User: A phenylalanine sits on a helical face of the iron-sulfur cluster repair protein YtfE from Yersinia pseudotuberculosis. How does this 88-residue minibinder meet it and the surface nearby?

Target: MDYRNQSLGALAIAIPQATKLFRQHQLDFCCGGKQTLLRAANKLNLDIDALEAQLSALQTEPHSSEDWQQQPLTNLISFIISRYHDRHREQLPELVLMAEKVERVHGEKPTCPRGLAAELSAILEELTQHMYKEEQILFPMIQRGMGSQASGPIFVMEAEHDAVGQQLEVVKQLTQNVTPPEGACNTWRALYTGINEFITDLMEHIHLENNLLFPRALRGE

Starting binder: RKEELKQMRKIYESLREQAENFTSDDAFFEFFYLIKLSISDEHPLKPFMEEIDGIMEEYKEGNKSEDEAREALKRVLKKMEKFLKENE

The two are predicted to dock like this:
Amino acid sequence: MDYRNQSLGALAIAIPQATKLFRQHQLDFCCGGKQTLLRAANKLNLDIDALEAQLSALQTEPHSSEDWQQQPLTNLISFIISRYHDRHREQLPELVLMAEKVERVHGEKPTCPRGLAAELSAILEELTQHMYKEEQILFPMIQRGMGSQASGPIFVMEAEHDAVGQQLEVVKQLTQNVTPPEGACNTWRALYTGINEFITDLMEHIHLENNLLFPRALRGE
Amino acid sequence: RKEELKQMRKIYESLREQAENFTSDDAFFEFFYLIKLSISDEHPLKPFMEEIDGIMEEYKEGNKSEDEAREALKRVLKKMEKFLKENE
């Protein structure tokens, strides 16, 4: 298999375990999933031969992940809502509250992530509206078999995925790449653990939508 | 700036494609509603969305036939295309 000339999104679909590898190397497989592995690796000055060897090894490992390429789109949509949309709605408000507490209690420390609660609150508000549009308008269009007519709505949703990706970079900047400072209290450490879980989940969520759901919908599936 | 024009071109192309297939089904209405919810009041295409919204309202009220609405939509889309060309 020629890995380097395949897109990050296609590789992530074919080798689901590759998303962890891509995250570890800061390869943008979700919003930038149309880039080839070679182009993306060159931008980051990564060793393409090493990446291909790691992908080959992952492909030979047993795994239990769902094969969404074989599932009806209705099943994929239900999974995205329950595993990602519902979880984001549950988790993000708690992260905002925790960030507010950390900023209030540790505001005098130079490592305080000042502005983090505001940024997470903005993400929560925008992602809530984004998921509402998908759940109330776009996903029902797809489920009624109208996905091939949804190129405009899909493009708008993909643009919003790019926007939230930019907001995640601000979160990483405010938190020193989501790394708790030396001596951080339990709440501070729990906050950053939760933020890392949210970022990981959101990248998987966007990957499934951008690289699998939306292309299949556009093909009329 | 270049990304903004690309976004506007894609919105225009999607609206044009849907308008050519315009029937009395829900696809165009739901698609347009999603776009309307997704752009800000300061968006360069907002005035065109307001024109389309007015056409759609007249159609829903029975003040335009399907054919009249389709032709009115095409006229707004021509204005939108001209706007985009002038801003390239």

Model: Every structure and effect on binding here is computed, not measured. On the binder's first helix, Gln7 and Lys10 rest against that phenylalanine, Phe155, while Ser14 and Gln18 hydrogen-bond to the target between Gln149 and Gly152. The second helix covers target Ile137, Met141, Met146 and Pro153.

User: What's the binding verdict on Gln7Glu in the binder?

Model: Unfavorable: much weaker predicted binding. Gln7, on the first helix, lies against target Phe155, and with glutamate there the binder has no reliable placement. The two side chains are similar in shape, so the likely trouble is a negative charge beside an aromatic ring. The starting design remains the running best.

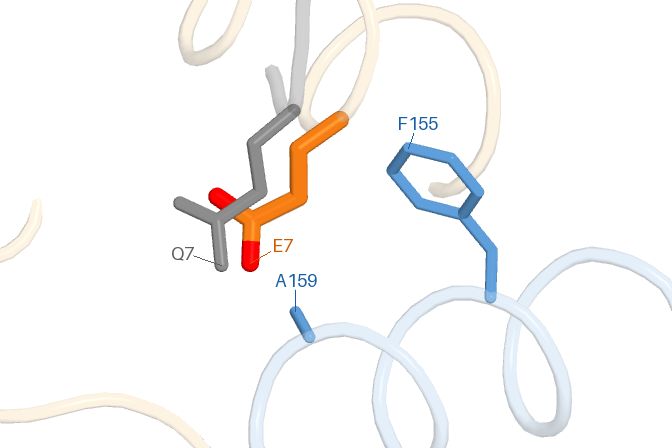
Gln7Glu beside target Phe155 and Ala159, with the old side chain gray, the new one orange and target residues blue. The close-ups each come from a single predicted structure, whose polar contacts are dashed; the text goes by what most predictions agree on, which may be fewer bonds.

User: If Gln18Leu goes into the binder, is the complex more or less stable?

Model: Far more stable, by prediction. Gln18, on the first helix, hydrogen-bonds to the backbone of target Gln149, whereas leucine only grazes that residue. Binder Ser14 also loses its bond to the backbone of target Gly152. These contacts don't explain the gain, though leucine may be easier to shield from water. This design becomes the running best.

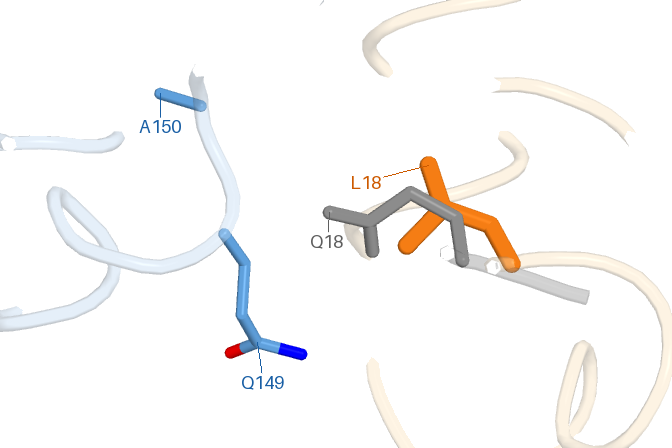
Gln18Leu with target Gln149 and Ala150.

User: Does adding Lys6Tyr, Gln7Ala and Leu34Phe enhance binding?

Model: No, it greatly reduces predicted binding. On the first helix, Tyr6 reaches target Phe155 where lysine has no lasting contact, and Ala7 still touches that ring. On the second, Phe34 meets the same target residues as leucine: Lys133, Ile137, Pro153, Val156 and Met157. The contacts reveal no single culprit, and all three replacements are dropped.

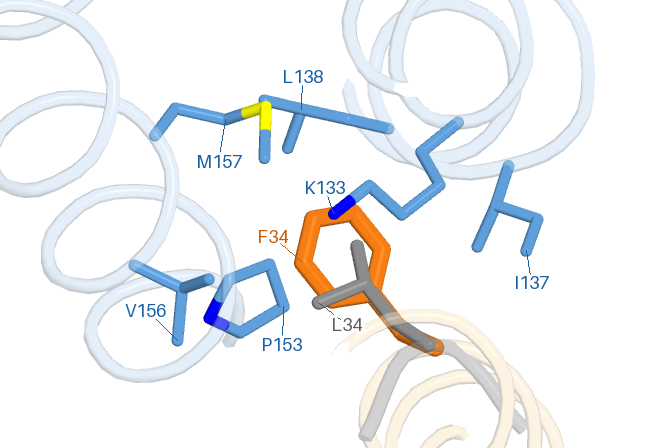
Leu34Phe among target Lys133, Ile137, Leu138, Pro153, Val156 and Met157.

User: After Asp25Glu, Asp26Asn and Phe31Ser, does the binder attach better than before?

Model: Yes, it is predicted to attach better. In the loop, position 25 trades a hydrogen bond to target Gln149 for a light touch on Met146, and position 26 shifts from brushing target Arg144 and Met146 to brushing Met146 and Gln149. On the second helix, Phe31 lies on target Gly152 and Pro153; serine keeps the proline contact and bonds to the Gln149 backbone.

The backbone of binder Ala27 also gains a bond to target Gln149, and binder Ile35 settles on target Gly152. A smaller residue at 31 may let the helix sit closer, but the credit belongs to the group. All three join Leu18 in the running best.

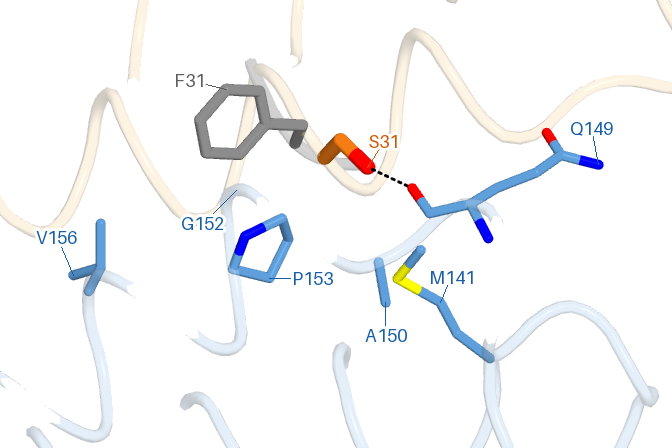
Phe31Ser with target Met141, Gln149, Gly152 and Pro153.

User: What's the verdict on Leu34Phe alone?

Model: Unfavorable: weaker predicted binding. Phenylalanine keeps leucine's partners in the target's largely nonpolar patch and adds Leu138, but binder Leu37 loses contact with target Lys133. The bulkier ring may nudge the next turn of the second helix away. Leu34 stays.

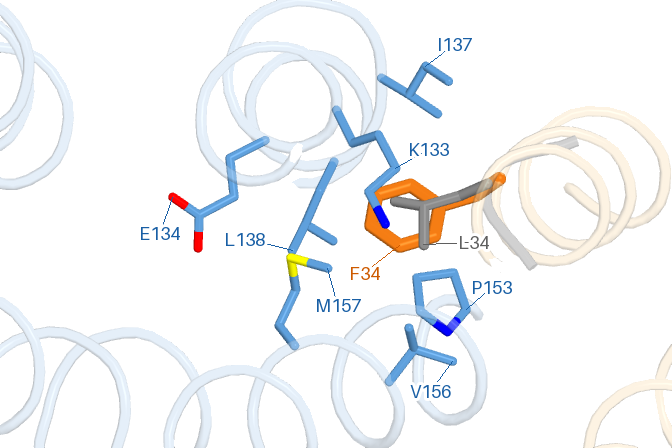
Leu34Phe with target Lys133, Ile137, Leu138, Pro153, Val156 and Met157.

User: With Leu18Arg, Glu25Arg and Asn26Ser, is the complex more or less stable?

Model: Much less stable, as modelled. In the running best, Leu18 rests on target Gln149, both loop residues skim target Met146, and Asn26 also skims Gln149. This design has no dependable bound arrangement. Extra positive charge could be unwelcome on a face bearing target Arg144, but the effects can't be separated. None is kept.

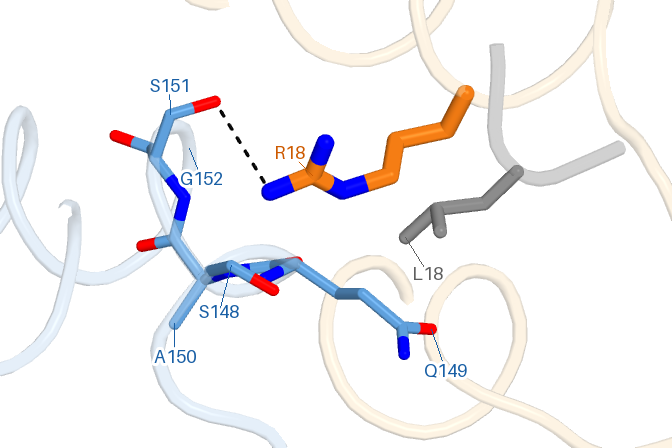
Leu18Arg beside the target stretch from Ser148 to Gly152.

User: Does the Leu18Tyr design enhance binding?

Model: No, computed binding falls sharply. Tyrosine keeps the first helix's contact with target Gln149 and adds hydrogen bonds to the backbone of Gln149, Ser151 and Gly152. However, binder Ala27 and Ser31 both lose their bonds to Gln149. The large ring may secure its own bonds at the second helix's expense, so Leu18 remains.

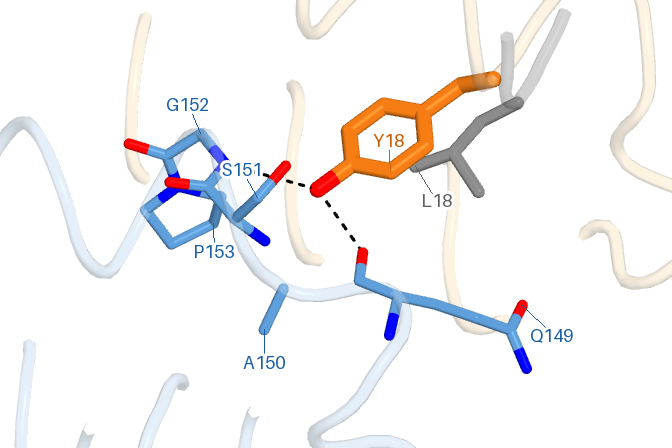
Leu18Tyr with target Gln149, Ser151 and Gly152.

User: Does the binder attach better after Ala27His?

Model: No, it is expected to attach far less well. Ala27, early in the second helix, nestles against target Met146 and Gln149 and bonds to the latter through its backbone. With histidine, no trustworthy complex emerges. Such a close approach probably leaves room for a methyl group but not a ring. Alanine is retained.

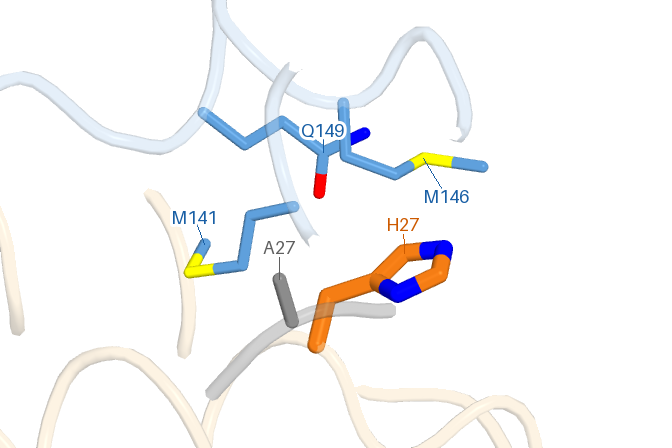
Ala27His with target Met141, Met146 and Gln149.

User: What's the binding verdict on Glu25Ser?

Model: Unfavorable: much weaker binding is predicted. Glu25, in the loop, only brushes target Met146, and serine makes no consistent contact. So small a difference doesn't account for the drop; the charge or the loop's shape may matter. The running best keeps Glu25.

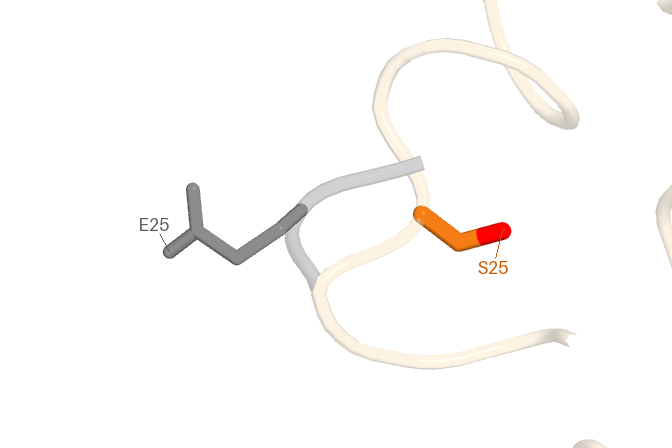
Glu25Ser, with the old binder laid onto the new pose and no target residue close enough to draw.

User: If Glu30Lys goes in, is the complex more or less stable?

Model: Far less stable in the prediction. Glu30, on the second helix, lies against target Met141 and forms a salt bridge with Arg144. Lysine keeps the methionine contact but puts a positive charge by the arginine, and repulsion is the likely cause.

Binder Ala27 also leaves target Met146, and both Ala27 and Ser31 lose their bonds to target Gln149. New contacts from binder Ser14 to target Gly152 and binder Leu34 to target Leu138 evidently don't compensate. Glu30 stays.

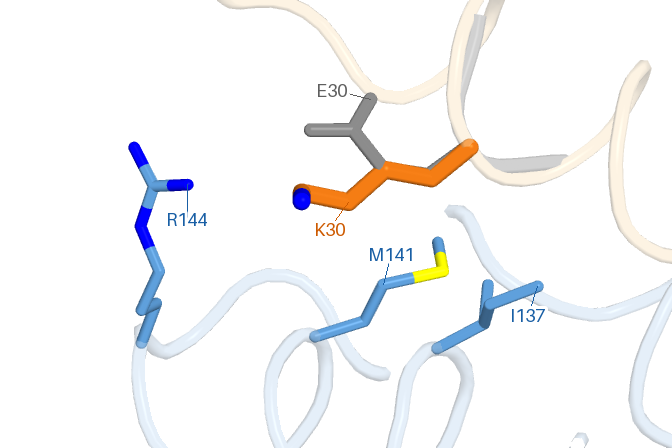
Glu30Lys with target Ile137, Met141 and Arg144.

User: Do Ile11Asp, Leu18Met and Ser31Asp together enhance binding?

Model: No, they reduce predicted binding severely. In the running best, first-helix Ile11 and Leu18 touch target Phe155 and Gln149 respectively, while second-helix Ser31 bonds to the Gln149 backbone. The new design can't be placed with confidence. Aspartate is a poor partner for an aromatic face and normally can't donate a hydrogen bond as serine does, so either aspartate could be responsible. Methionine's share is unknown, and none carries forward.

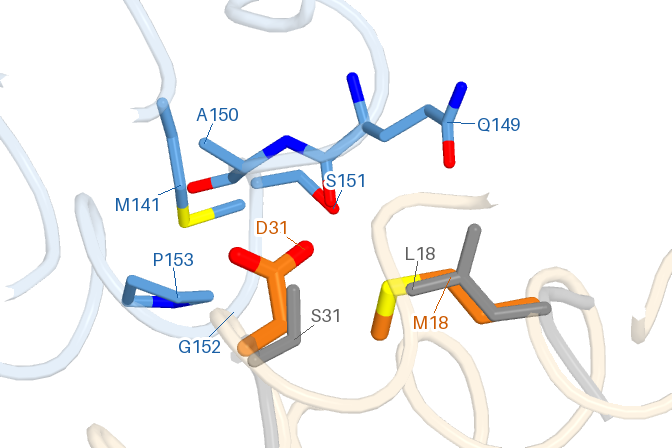
Ser31Asp and Leu18Met laid onto the earlier design's pose, with target Met141, Gln149, Gly152 and Pro153.

User: After Ser38Arg, does the binder attach better?

Model: No, much less well, according to the prediction. Ser38, on the second helix, hydrogen-bonds to target Lys133, and arginine leaves the binder's position uncertain. A long, positive side chain plausibly crowds and repels the lysine that a small hydroxyl accommodates. Ser38 is kept.

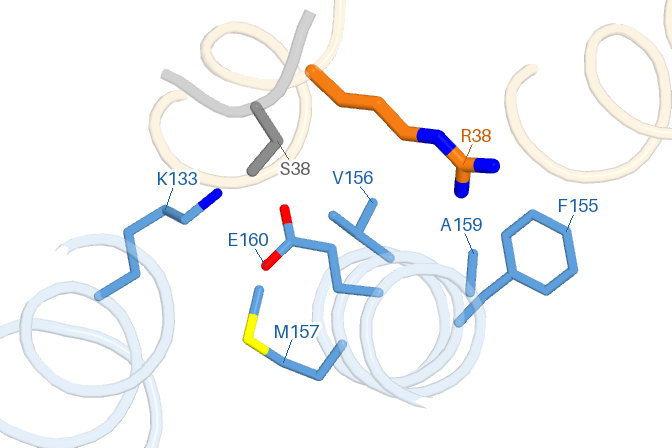
Ser38Arg with target Lys133, Val156, Met157 and Glu160.

User: What's the verdict on Ser14Ile?

Model: Unfavorable: far weaker computed binding. Ser14, on the first helix, just skims target Ser151 and Gly152, while isoleucine presses against Gly152 and Phe155. Meanwhile, binder Leu18 comes off target Gln149, Ala27 comes off target Met146, and Ser31 loses its bond to Gln149. The added bulk may act as a wedge, and the running best is unchanged.

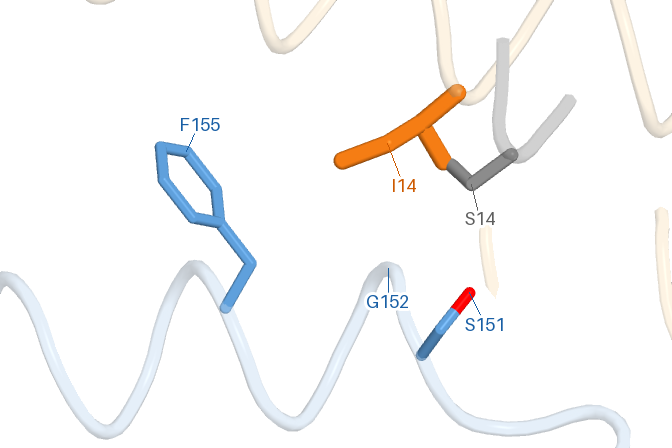
Ser14Ile with target Ser151, Gly152 and Phe155.

User: Does Lys10Trp make the complex more or less stable?

Model: Much less stable, as computed. Both side chains lie against target Phe155 from the first helix, so the contacts leave this result unexplained. Lysine may be useful for its flexibility or its charge, and it stays.

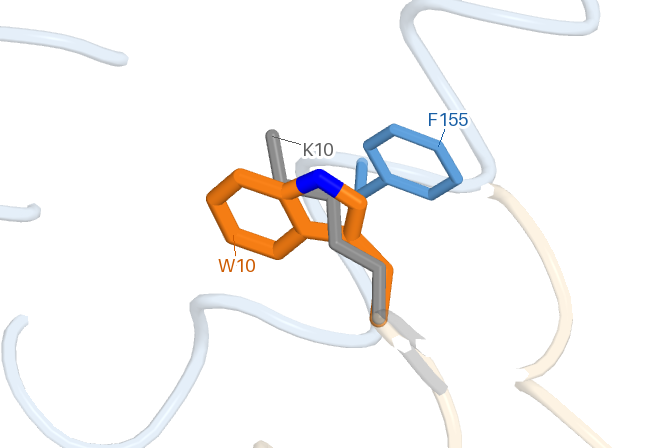
Lys10Trp beside target Phe155.

User: Does Asn26Ser by itself enhance binding?

Model: No, it reduces predicted binding. Asn26, in the loop, lightly touches target Met146 and Gln149, and serine reaches only Met146. Next door, binder Ala27 loses its Met146 contact and its backbone bond to Gln149. That suggests asparagine helps position the start of the second helix. Asn26 remains.

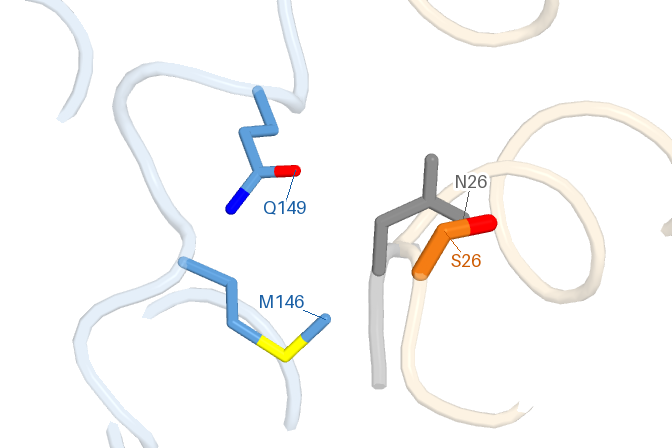
Asn26Ser with target Met146 and Gln149.

User: With Glu25Trp, does the binder attach better than before?

Model: No, it is modelled as attaching far less well. Tryptophan finds no steady partner in place of glutamate's slight contact with target Met146, and binder Ala27 loses its bond to target Gln149. Since a small and a large neutral residue both fare poorly here, the loop may benefit from an acidic one. The replacement is dropped.

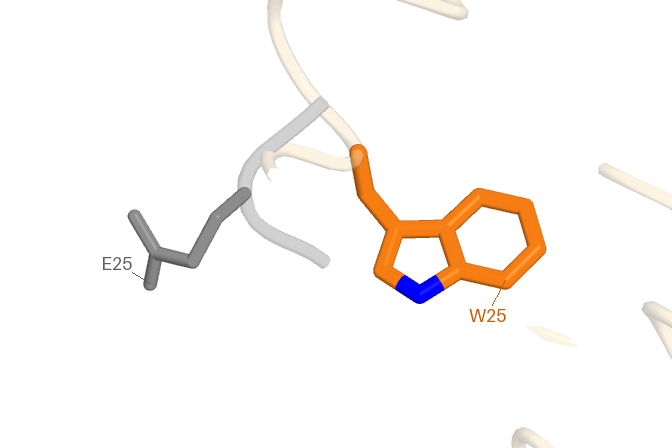
Glu25Trp, with the old binder laid onto the new pose and no target residue near enough to show.

User: What's the binding verdict on Leu34Ala?

Model: Unfavorable: much weaker predicted binding. From the second helix, Leu34 spans target Lys133, Ile137, Pro153, Val156 and Met157, and the alanine design has no convincing fit. Alanine probably leaves this patch underfilled, while phenylalanine may overfill it. Leucine stays.

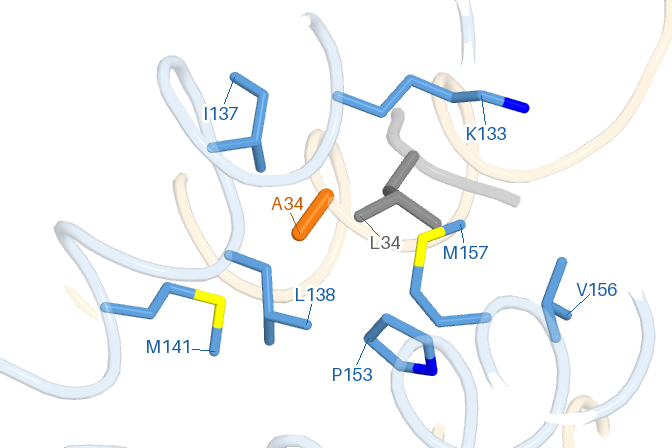
Leu34Ala among target Lys133, Ile137, Pro153, Val156 and Met157.

User: Which design is best overall?

Model: The one carrying Gln18Leu, Asp25Glu, Asp26Asn and Phe31Ser. Its predicted binding is far better than the starting design's, and its interface is modelled with confidence.

Final binder: RKEELKQMRKIYESLRELAENFTSENAFFESFYLIKLSISDEHPLKPFMEEIDGIMEEYKEGNKSEDEAREALKRVLKKMEKFLKENE

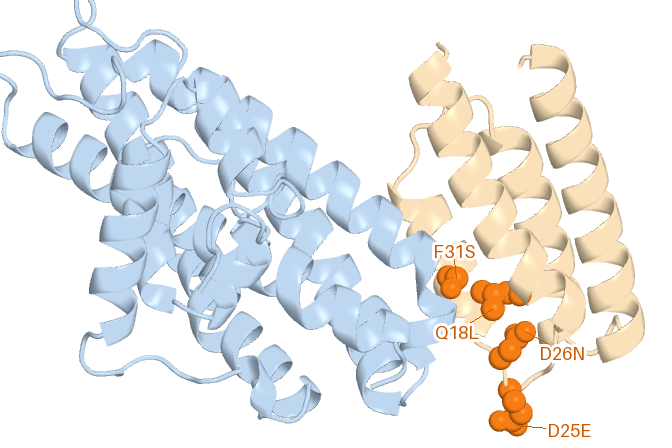
The final complex, with the target pale blue, the binder pale orange and the side chains that differ from the start as orange spheres.

User: So what does this target want from a binder?

Model: The predictions favor a medium-sized nonpolar residue, leucine, at binder position 34, on the patch around target Ile137, Pro153 and Val156. Binder Tyr33, Ile35 and Leu37 pack alongside it. Toward either end of that helix, they favor acidic Glu30 facing target Arg144 and small, polar Ser38 facing target Lys133.

Around target Gln149, they favor a close fit from binder Leu18, Ala27 and Ser31, apparently supported by Glu25 and Asn26 in the loop, though Ser31's benefit is seen only in a group. At target Phe155, they favor keeping binder Gln7, Lys10 and Ile11.

They disfavor positive charge at binder positions 30 and 38, negative charge at 7, extra bulk at 14 and 27, aromatic rings at 10, 18 and 34, shortening 26 or 34, and losing the acid at 25. An added contact tends to count for little when it disturbs the hydrogen bonds to target Gln149.